# Designing a minibinder against ribosomal silencing factor RsfS

Target, RsfS from Actinomycetes: MVATDEARETALVAARAAADKKAHEIVVLDVSDQLVITDCFVIASAPNERQVSAIVDGIEEKLRAVGVKPVRREGAREGRWVLLDFVDVVVHVQHAEERAFYGLERLWKDCPRVPFDDGPAGEAADSTTRDAESTADTGEDRA

Starting binder: SNPFAEALYASIMLLLRKLADYWLQVKNMGDEKAMQIILNVILNLVKFLRANKKEKGIDIKVDDLARDLKKEYGDRIKGFLELMEIAKNN

Predicted structure:
């Protein structure tokens, strides 16, 4: 069994929204063979609570734009983690310092990854910084 | 426990809620494949909890998960809680 095209599309929209908000270690898992009512998990982390919140808001906004709203939303005290349940897709965003990210992937270690390529030609979305530093290095936009 | 255990606990509870909701939908349909899928996920969860305790010292108890799930759903998931008990003792 493989995730439906619709679920994979929803999961990839969520993953791109997370990448746009600079989430770390974004993983998309096809869990459809293990869970019948959920096809994909999207897992992402961020270094602080404000970025966790920004990622969650970005995901909800992008999915709402394509007609998808969560049926459940749960969060820890002070926003250190958020779970969004979109029925066929579940999104988990948490603080990067916590090891739950590695533990959670092990639950699904036998599940296939859905390929996620957050920077194909979209250098604008991923180029909020020109690397490293030098804003004075004028000039050439690097793709 | 620590913040890692809290986030992991919440993730496991979401999984269990989704499984319990699915169990409630299918329990009266005679769908043996659905019941096998549910039990297999719970068995994998128990294996994962045992490994996390041994390898990382994170001690999330099946009994605590079951109590919290029962608080949320009441007696209507008695059969699902029995599957969790079977998996715990495996």
């Amino acid at each position: 069994m493989v995730a439906t095209d619709e679920a994979r599309e929803t999961a990839l929209v969520a993953a791109r929204a997370a990448a746009d908000k600079k989430a770390h270690e974004i993983v998309v898992l096809d869990v459809s063979d293990q869970l019948v009512i959920t096809d994909c998990f999207v897992i992402a982390s961020a270094p602080n609570e404000r970025q966790v919140s920004a990622i969650v808001d970005g995901i909800e906004e992008k999915l709402r734009a394509v007609g998808v709203k969560p049926v459940r939303r749960e969060g820890a005290r002070e926003g250190r983690w958020v779970l969004l349940d979109f029925v066929d897709v579940v999104v988990h965003v948490q603080h990067a310092e916590e090891r739950a990210f590695y533990g959670l992937e092990r639950l699904w270690k036998d599940c296939p990854r859905v390929p996620f390529d957050d920077g194909p030609a979209g250098e604008a979305a991923d180029s909020t910084t020109r690397d490293a530093e030098s804003t004075a290095d004028t000039g050439e936009d690097r793709a | 426990s620590n913040p890692f255990a809290e986030a992991l606990y919440a993730s496991i509870m979401l999984l269990l809620r989704k499984l319990a909701d699915y169990w409630l939908q299918v329990k009266n349909m005679g769908d043996e494949k659905a019941m096998q899928i549910i039990l297999n996920v719970i068995l994998n969860l128990v294996k994962f909890l045992r490994a996390n305790k041994k390898e990382k010292g994170i001690d999330i108890k099946v009994d605590d998960l079951a109590r919290d799930l029962k608080k949320e759903y009441g007696d209507r998931i008695k059969g699902f809680l029995e599957l969790m008990e079977i998996a715990k003792n495996n």

Two binder helices cover a site combining strand residues (Trp81, Leu83, Asp85), a loop (Gln34 to Thr38) and a helical stretch around Leu107. All structures and changes in binding here come from computation, not measurement.

Each mutant is built on, and compared with, the current lead, initially the starting binder. Residues are the binder's unless assigned to the target.

## Mutant 1

Problem: What happens on changing alanine 7 to methionine in helix 1 and lysine 56 to phenylalanine in helix 2?

Solution: Predicted binding is far stronger, and this becomes the current lead. Met7 keeps alanine's contact with target Trp81 and reaches target Leu83 and Gln94. Phe56 replaces a positive charge near target Arg106 with a ring against target Tyr102, Arg106 and Leu107. Fuller packing and relieved repulsion may both contribute.

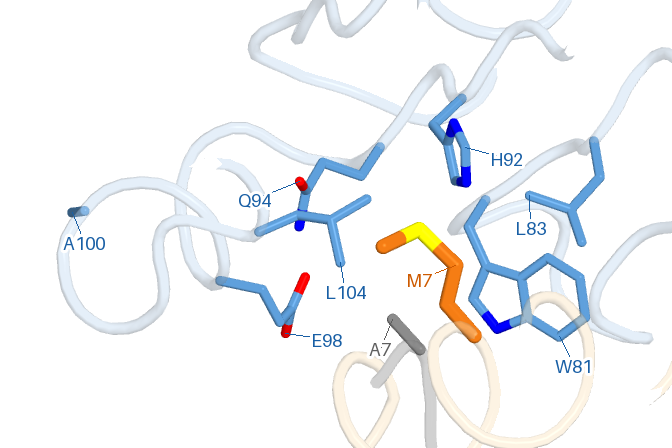
Alanine 7 (gray) to methionine (orange), with target residues including Trp81, Leu83 and Gln94 in blue. In every panel, a dashed line is a polar contact in that particular model; the text follows the consensus of the predictions, so the two can differ.

## Mutant 2

Problem: How does helix 1 take glutamate 6 to valine and lysine 18 to leucine?

Solution: Predicted binding is far weaker. In the current lead, Glu6 rests on target Trp81, while Lys18 pairs with target Asp85 and hydrogen-bonds to the target's Val87 backbone. Leucine can form neither bond, a plausible cause, but the mutant cannot be placed reliably on the target.

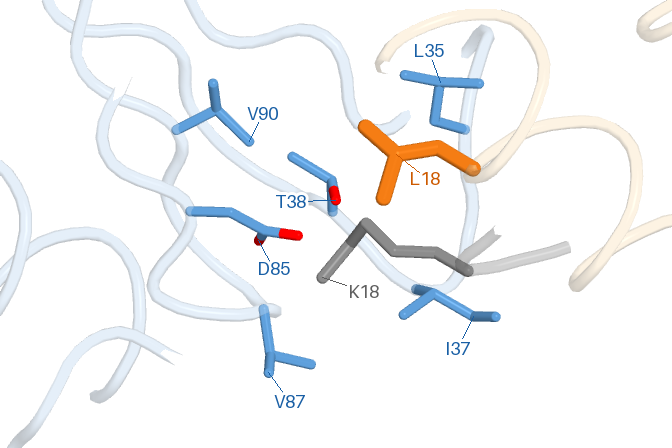
Lysine 18 to leucine, with target Asp85 and Val87.

## Mutant 3

Problem: What does asparagine 44 to glycine do in helix 2?

Solution: It makes predicted binding much weaker. Asn44 hydrogen-bonds to the backbone and side chain of target Gln34, whereas glycine only grazes target Leu107. The lost bonds probably matter, and glycine may also loosen the helix.

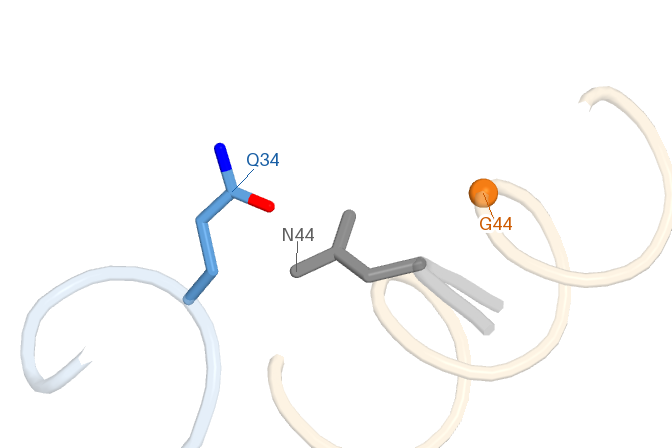
Asparagine 44 to glycine, beside target Gln34.

## Mutant 4

Problem: What about leucine 14 to phenylalanine and isoleucine 37 to glutamate, one in each helix?

Solution: Predicted binding is far weaker. Phe14 retains leucine's contacts with target Asp85 and Val90 and adds others, while Glu37 still meets target Val36. The ring may crowd the strands, or the charge may suit its nonpolar neighbor poorly.

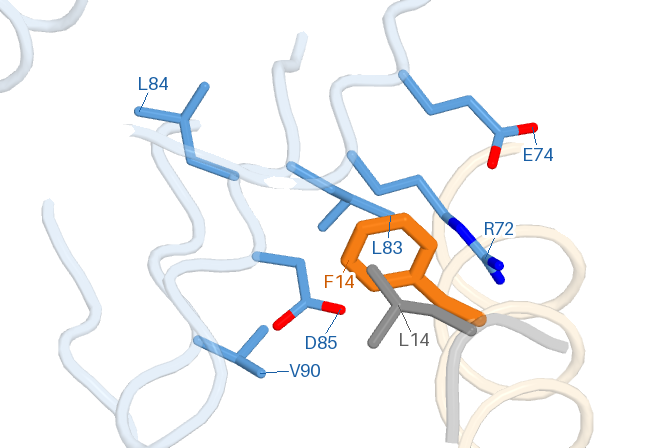
Leucine 14 to phenylalanine, with target Leu83, Asp85 and Val90.

## Mutant 5

Problem: How do proline 3 to phenylalanine, early in helix 1, and valine 41 to tyrosine, in helix 2, fare?

Solution: The pair gives much weaker predicted binding. Phe3 trades proline's contact with target Glu98 for target Glu78. Tyr41 loses touch with target Val36, and Asn44's bonds to target Gln34 disappear, suggesting that tyrosine is too bulky beside this loop.

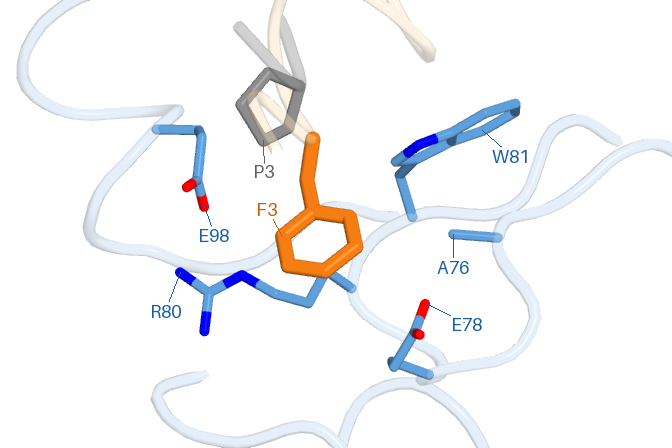
Proline 3 to phenylalanine, with target Glu78, Arg80 and Glu98.

## Mutant 6

Problem: What follows from valine 41 to serine and asparagine 52 to alanine, both in helix 2?

Solution: Predicted binding is stronger, and both substitutions join the current lead. Where valine lies against target Leu35 and Val36, Ser41 hydrogen-bonds to that leucine's backbone. Ala52, like asparagine, touches target Leu107. Small side chains may fit better here, though neither substitution is tested alone.

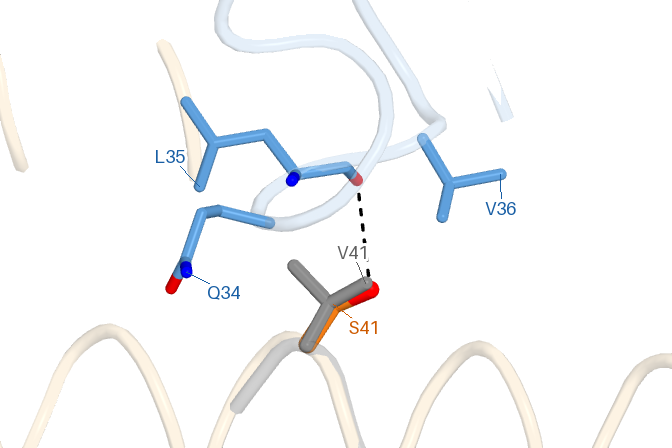
Valine 41 to serine, with target Gln34, Leu35 and Val36.

## Mutant 7

Problem: What is the effect of tyrosine 22 to phenylalanine in helix 1?

Solution: Predicted binding is about the same, so the current lead stays. The ring's contact with target Ile37 becomes marginal, yet the hydroxyl appears dispensable.

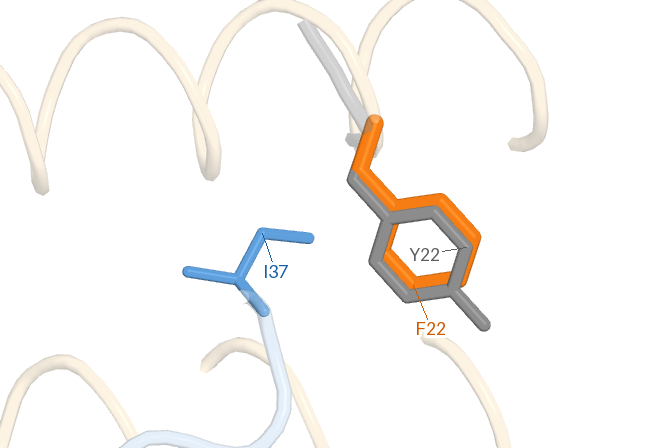
Tyrosine 22 to phenylalanine, beside target Ile37.

## Mutant 8

Problem: What about asparagine 2 to methionine, in the opening loop, with tyrosine 22 to valine?

Solution: Predicted binding is weaker. Met2 gives up a faint contact with target Tyr102, and Val22 still meets target Ile37. The contacts offer no clear cause, though valine is smaller than tyrosine and a poor helix former.

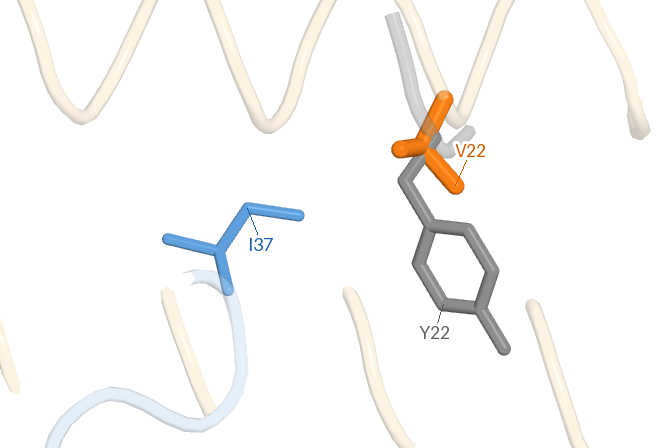
Tyrosine 22 to valine, beside target Ile37.

## Mutant 9

Problem: How does helix 1 respond to leucine 19 to alanine?

Solution: Predicted binding hardly moves, and leucine is kept. Leu19 leans on target Ile37, while alanine only brushes target Val36. That packing may be minor, or offset by Ser41's rearranged contacts with the same loop.

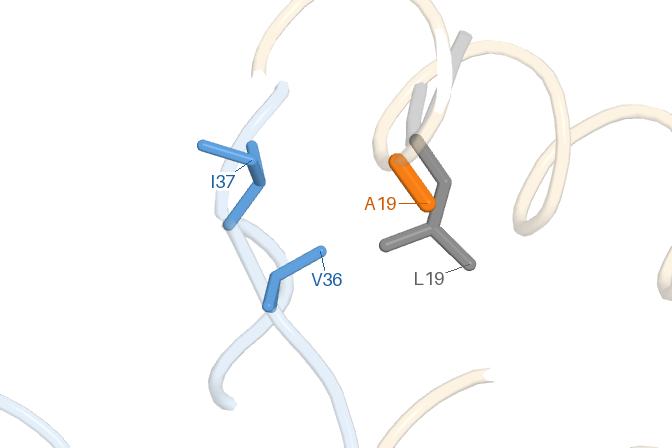
Leucine 19 to alanine, with target Val36 and Ile37.

## Mutant 10

Problem: What comes of phenylalanine 4 to leucine in helix 1, with isoleucine 37 to leucine?

Solution: Predicted binding is essentially unchanged, and neither is adopted. Leu4 keeps the ring's contact with target Tyr102 but loses target Glu98 and Leu104. Leu37 stays against target Val36. Both hydrophobic replacements seem adequate.

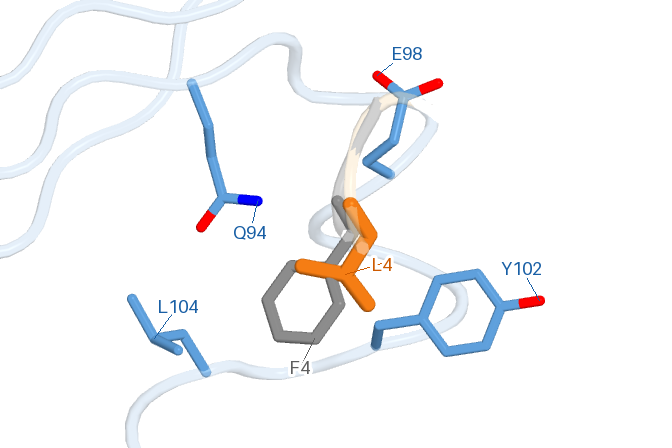
Phenylalanine 4 to leucine, with target Glu98, Tyr102 and Leu104.

## Mutant 11

Problem: What do leucine 15 to phenylalanine and arginine 17 to glutamate do in helix 1?

Solution: They leave predicted binding far weaker. Leu15 nestles among target Leu35, Phe41 and Trp108, and phenylalanine loses both aromatic partners, perhaps because it cannot fit. Position 17 switches its salt bridge from target Glu74 to target Arg72. Either substitution could be responsible.

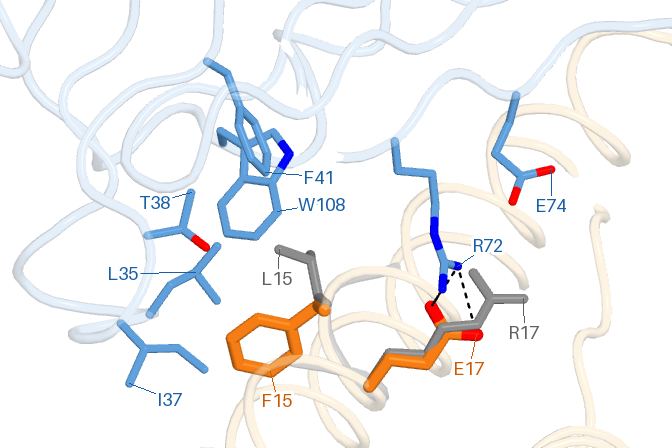
Leucine 15 to phenylalanine and arginine 17 to glutamate, with target Phe41, Arg72, Glu74 and Trp108.

## Mutant 12

Problem: How does arginine 17 to lysine fare?

Solution: Predicted binding holds level, and arginine stays. Lysine preserves the salt bridge to target Glu74, suggesting that either positive side chain serves.

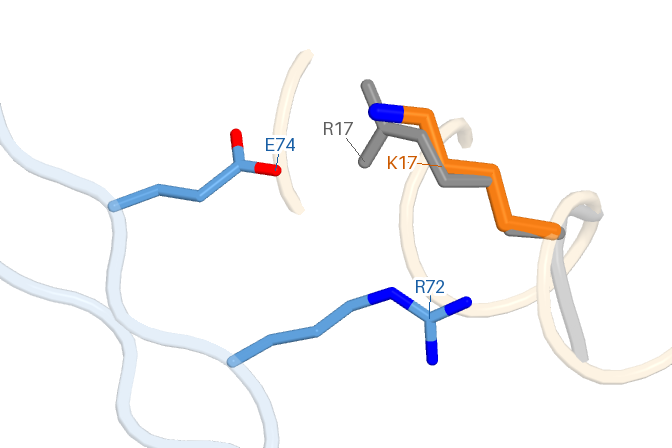
Arginine 17 to lysine, with target Arg72 and Glu74.

## Mutant 13

Problem: What happens with phenylalanine 48 to valine in helix 2?

Solution: Predicted binding is stronger, making this the current lead. Valine keeps the contacts with target Leu107 and Trp108 and drops the one with target Gln34. Tyr22 and Ser41 gain packing against the target's loop, so less bulk may let the helices settle more snugly.

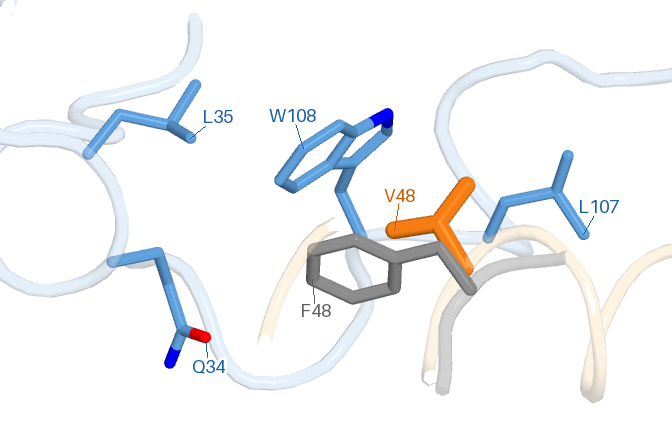
Phenylalanine 48 to valine, with target Gln34, Leu107 and Trp108.

## Mutant 14

Problem: What about leucine 19 to isoleucine together with alanine 52 to valine?

Solution: Much weaker binding is predicted. The positions keep their respective partners, target Ile37 and Leu107, but Asn2, Tyr22 and Ser41 lose some packing. Both new side chains branch next to the backbone, which may strain the fit of the helices.

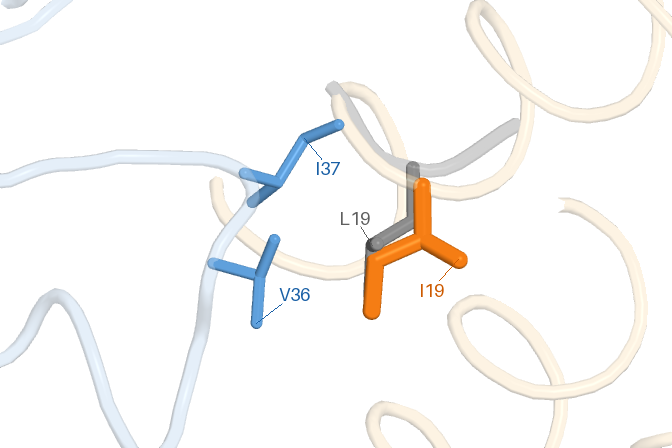
Leucine 19 to isoleucine, with target Val36 and Ile37.

## Mutant 15

Problem: What results from asparagine 2 to glutamate and isoleucine 37 to tyrosine?

Solution: Predicted binding is similar, so the current lead stands. Glu2 loses asparagine's hydrogen bond to target Tyr102, but the Ser1 backbone forms one, possibly compensating. Tyr37 maintains contact with target Val36.

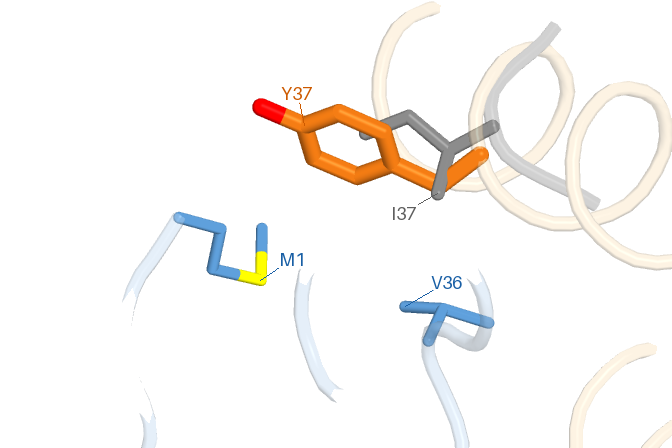
Isoleucine 37 to tyrosine, with target Met1 and Val36.

## Mutant 16

Problem: How does helix 2 take alanine 52 to arginine and phenylalanine 56 to isoleucine?

Solution: Predicted binding is far weaker. Arg52 adds hydrogen bonds to the target backbone and a salt bridge to target Asp110, but approaches the target's positive Lys109. Ile56 loses the ring's packing, only skimming target Tyr102, and Glu55 no longer pairs with target Arg106. These costs seem to outweigh the new bonds.

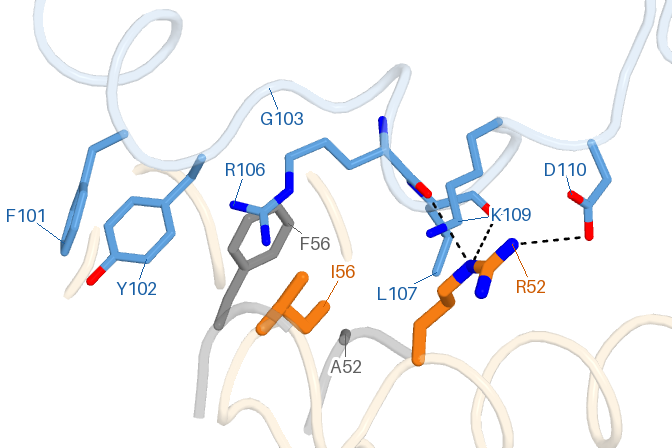
Alanine 52 to arginine and phenylalanine 56 to isoleucine, with target Tyr102, Arg106, Lys109 and Asp110.

## What does this target want from a binder?

The best design is mutant 13, with far stronger predicted binding than the start. It carries Met7, Ser41, Val48, Ala52 and Phe56.

Final sequence: SNPFAEMLYASIMLLLRKLADYWLQVKNMGDEKAMQIILNSILNLVKVLRAAKKEFGIDIKVDDLARDLKKEYGDRIKGFLELMEIAKNN

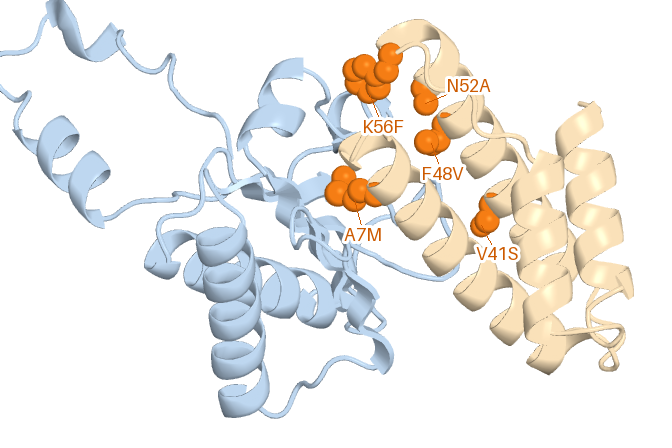
The final complex, with the target pale blue, the binder pale orange and side chains that differ from the start as orange spheres.

On helix 1, the predictions favor flexible hydrophobic side chains: methionine at 7 against target Trp81 and Leu83, and leucines at 14 and 15. They also favor positive charges at 17 and 18, facing target Glu74 and Asp85.

On helix 2, they favor Asn44 bonding to target Gln34, small residues at 41 and 52, valine over phenylalanine at 48, and an aromatic ring at 56 near target Tyr102 and Leu107.

They disfavor glycine at 44. Paired substitutions, where blame is less certain, also argue against rings at 3, 14, 15 or 41, leucine at 18, isoleucine at 19, glutamate at 37, and valine or arginine at 52.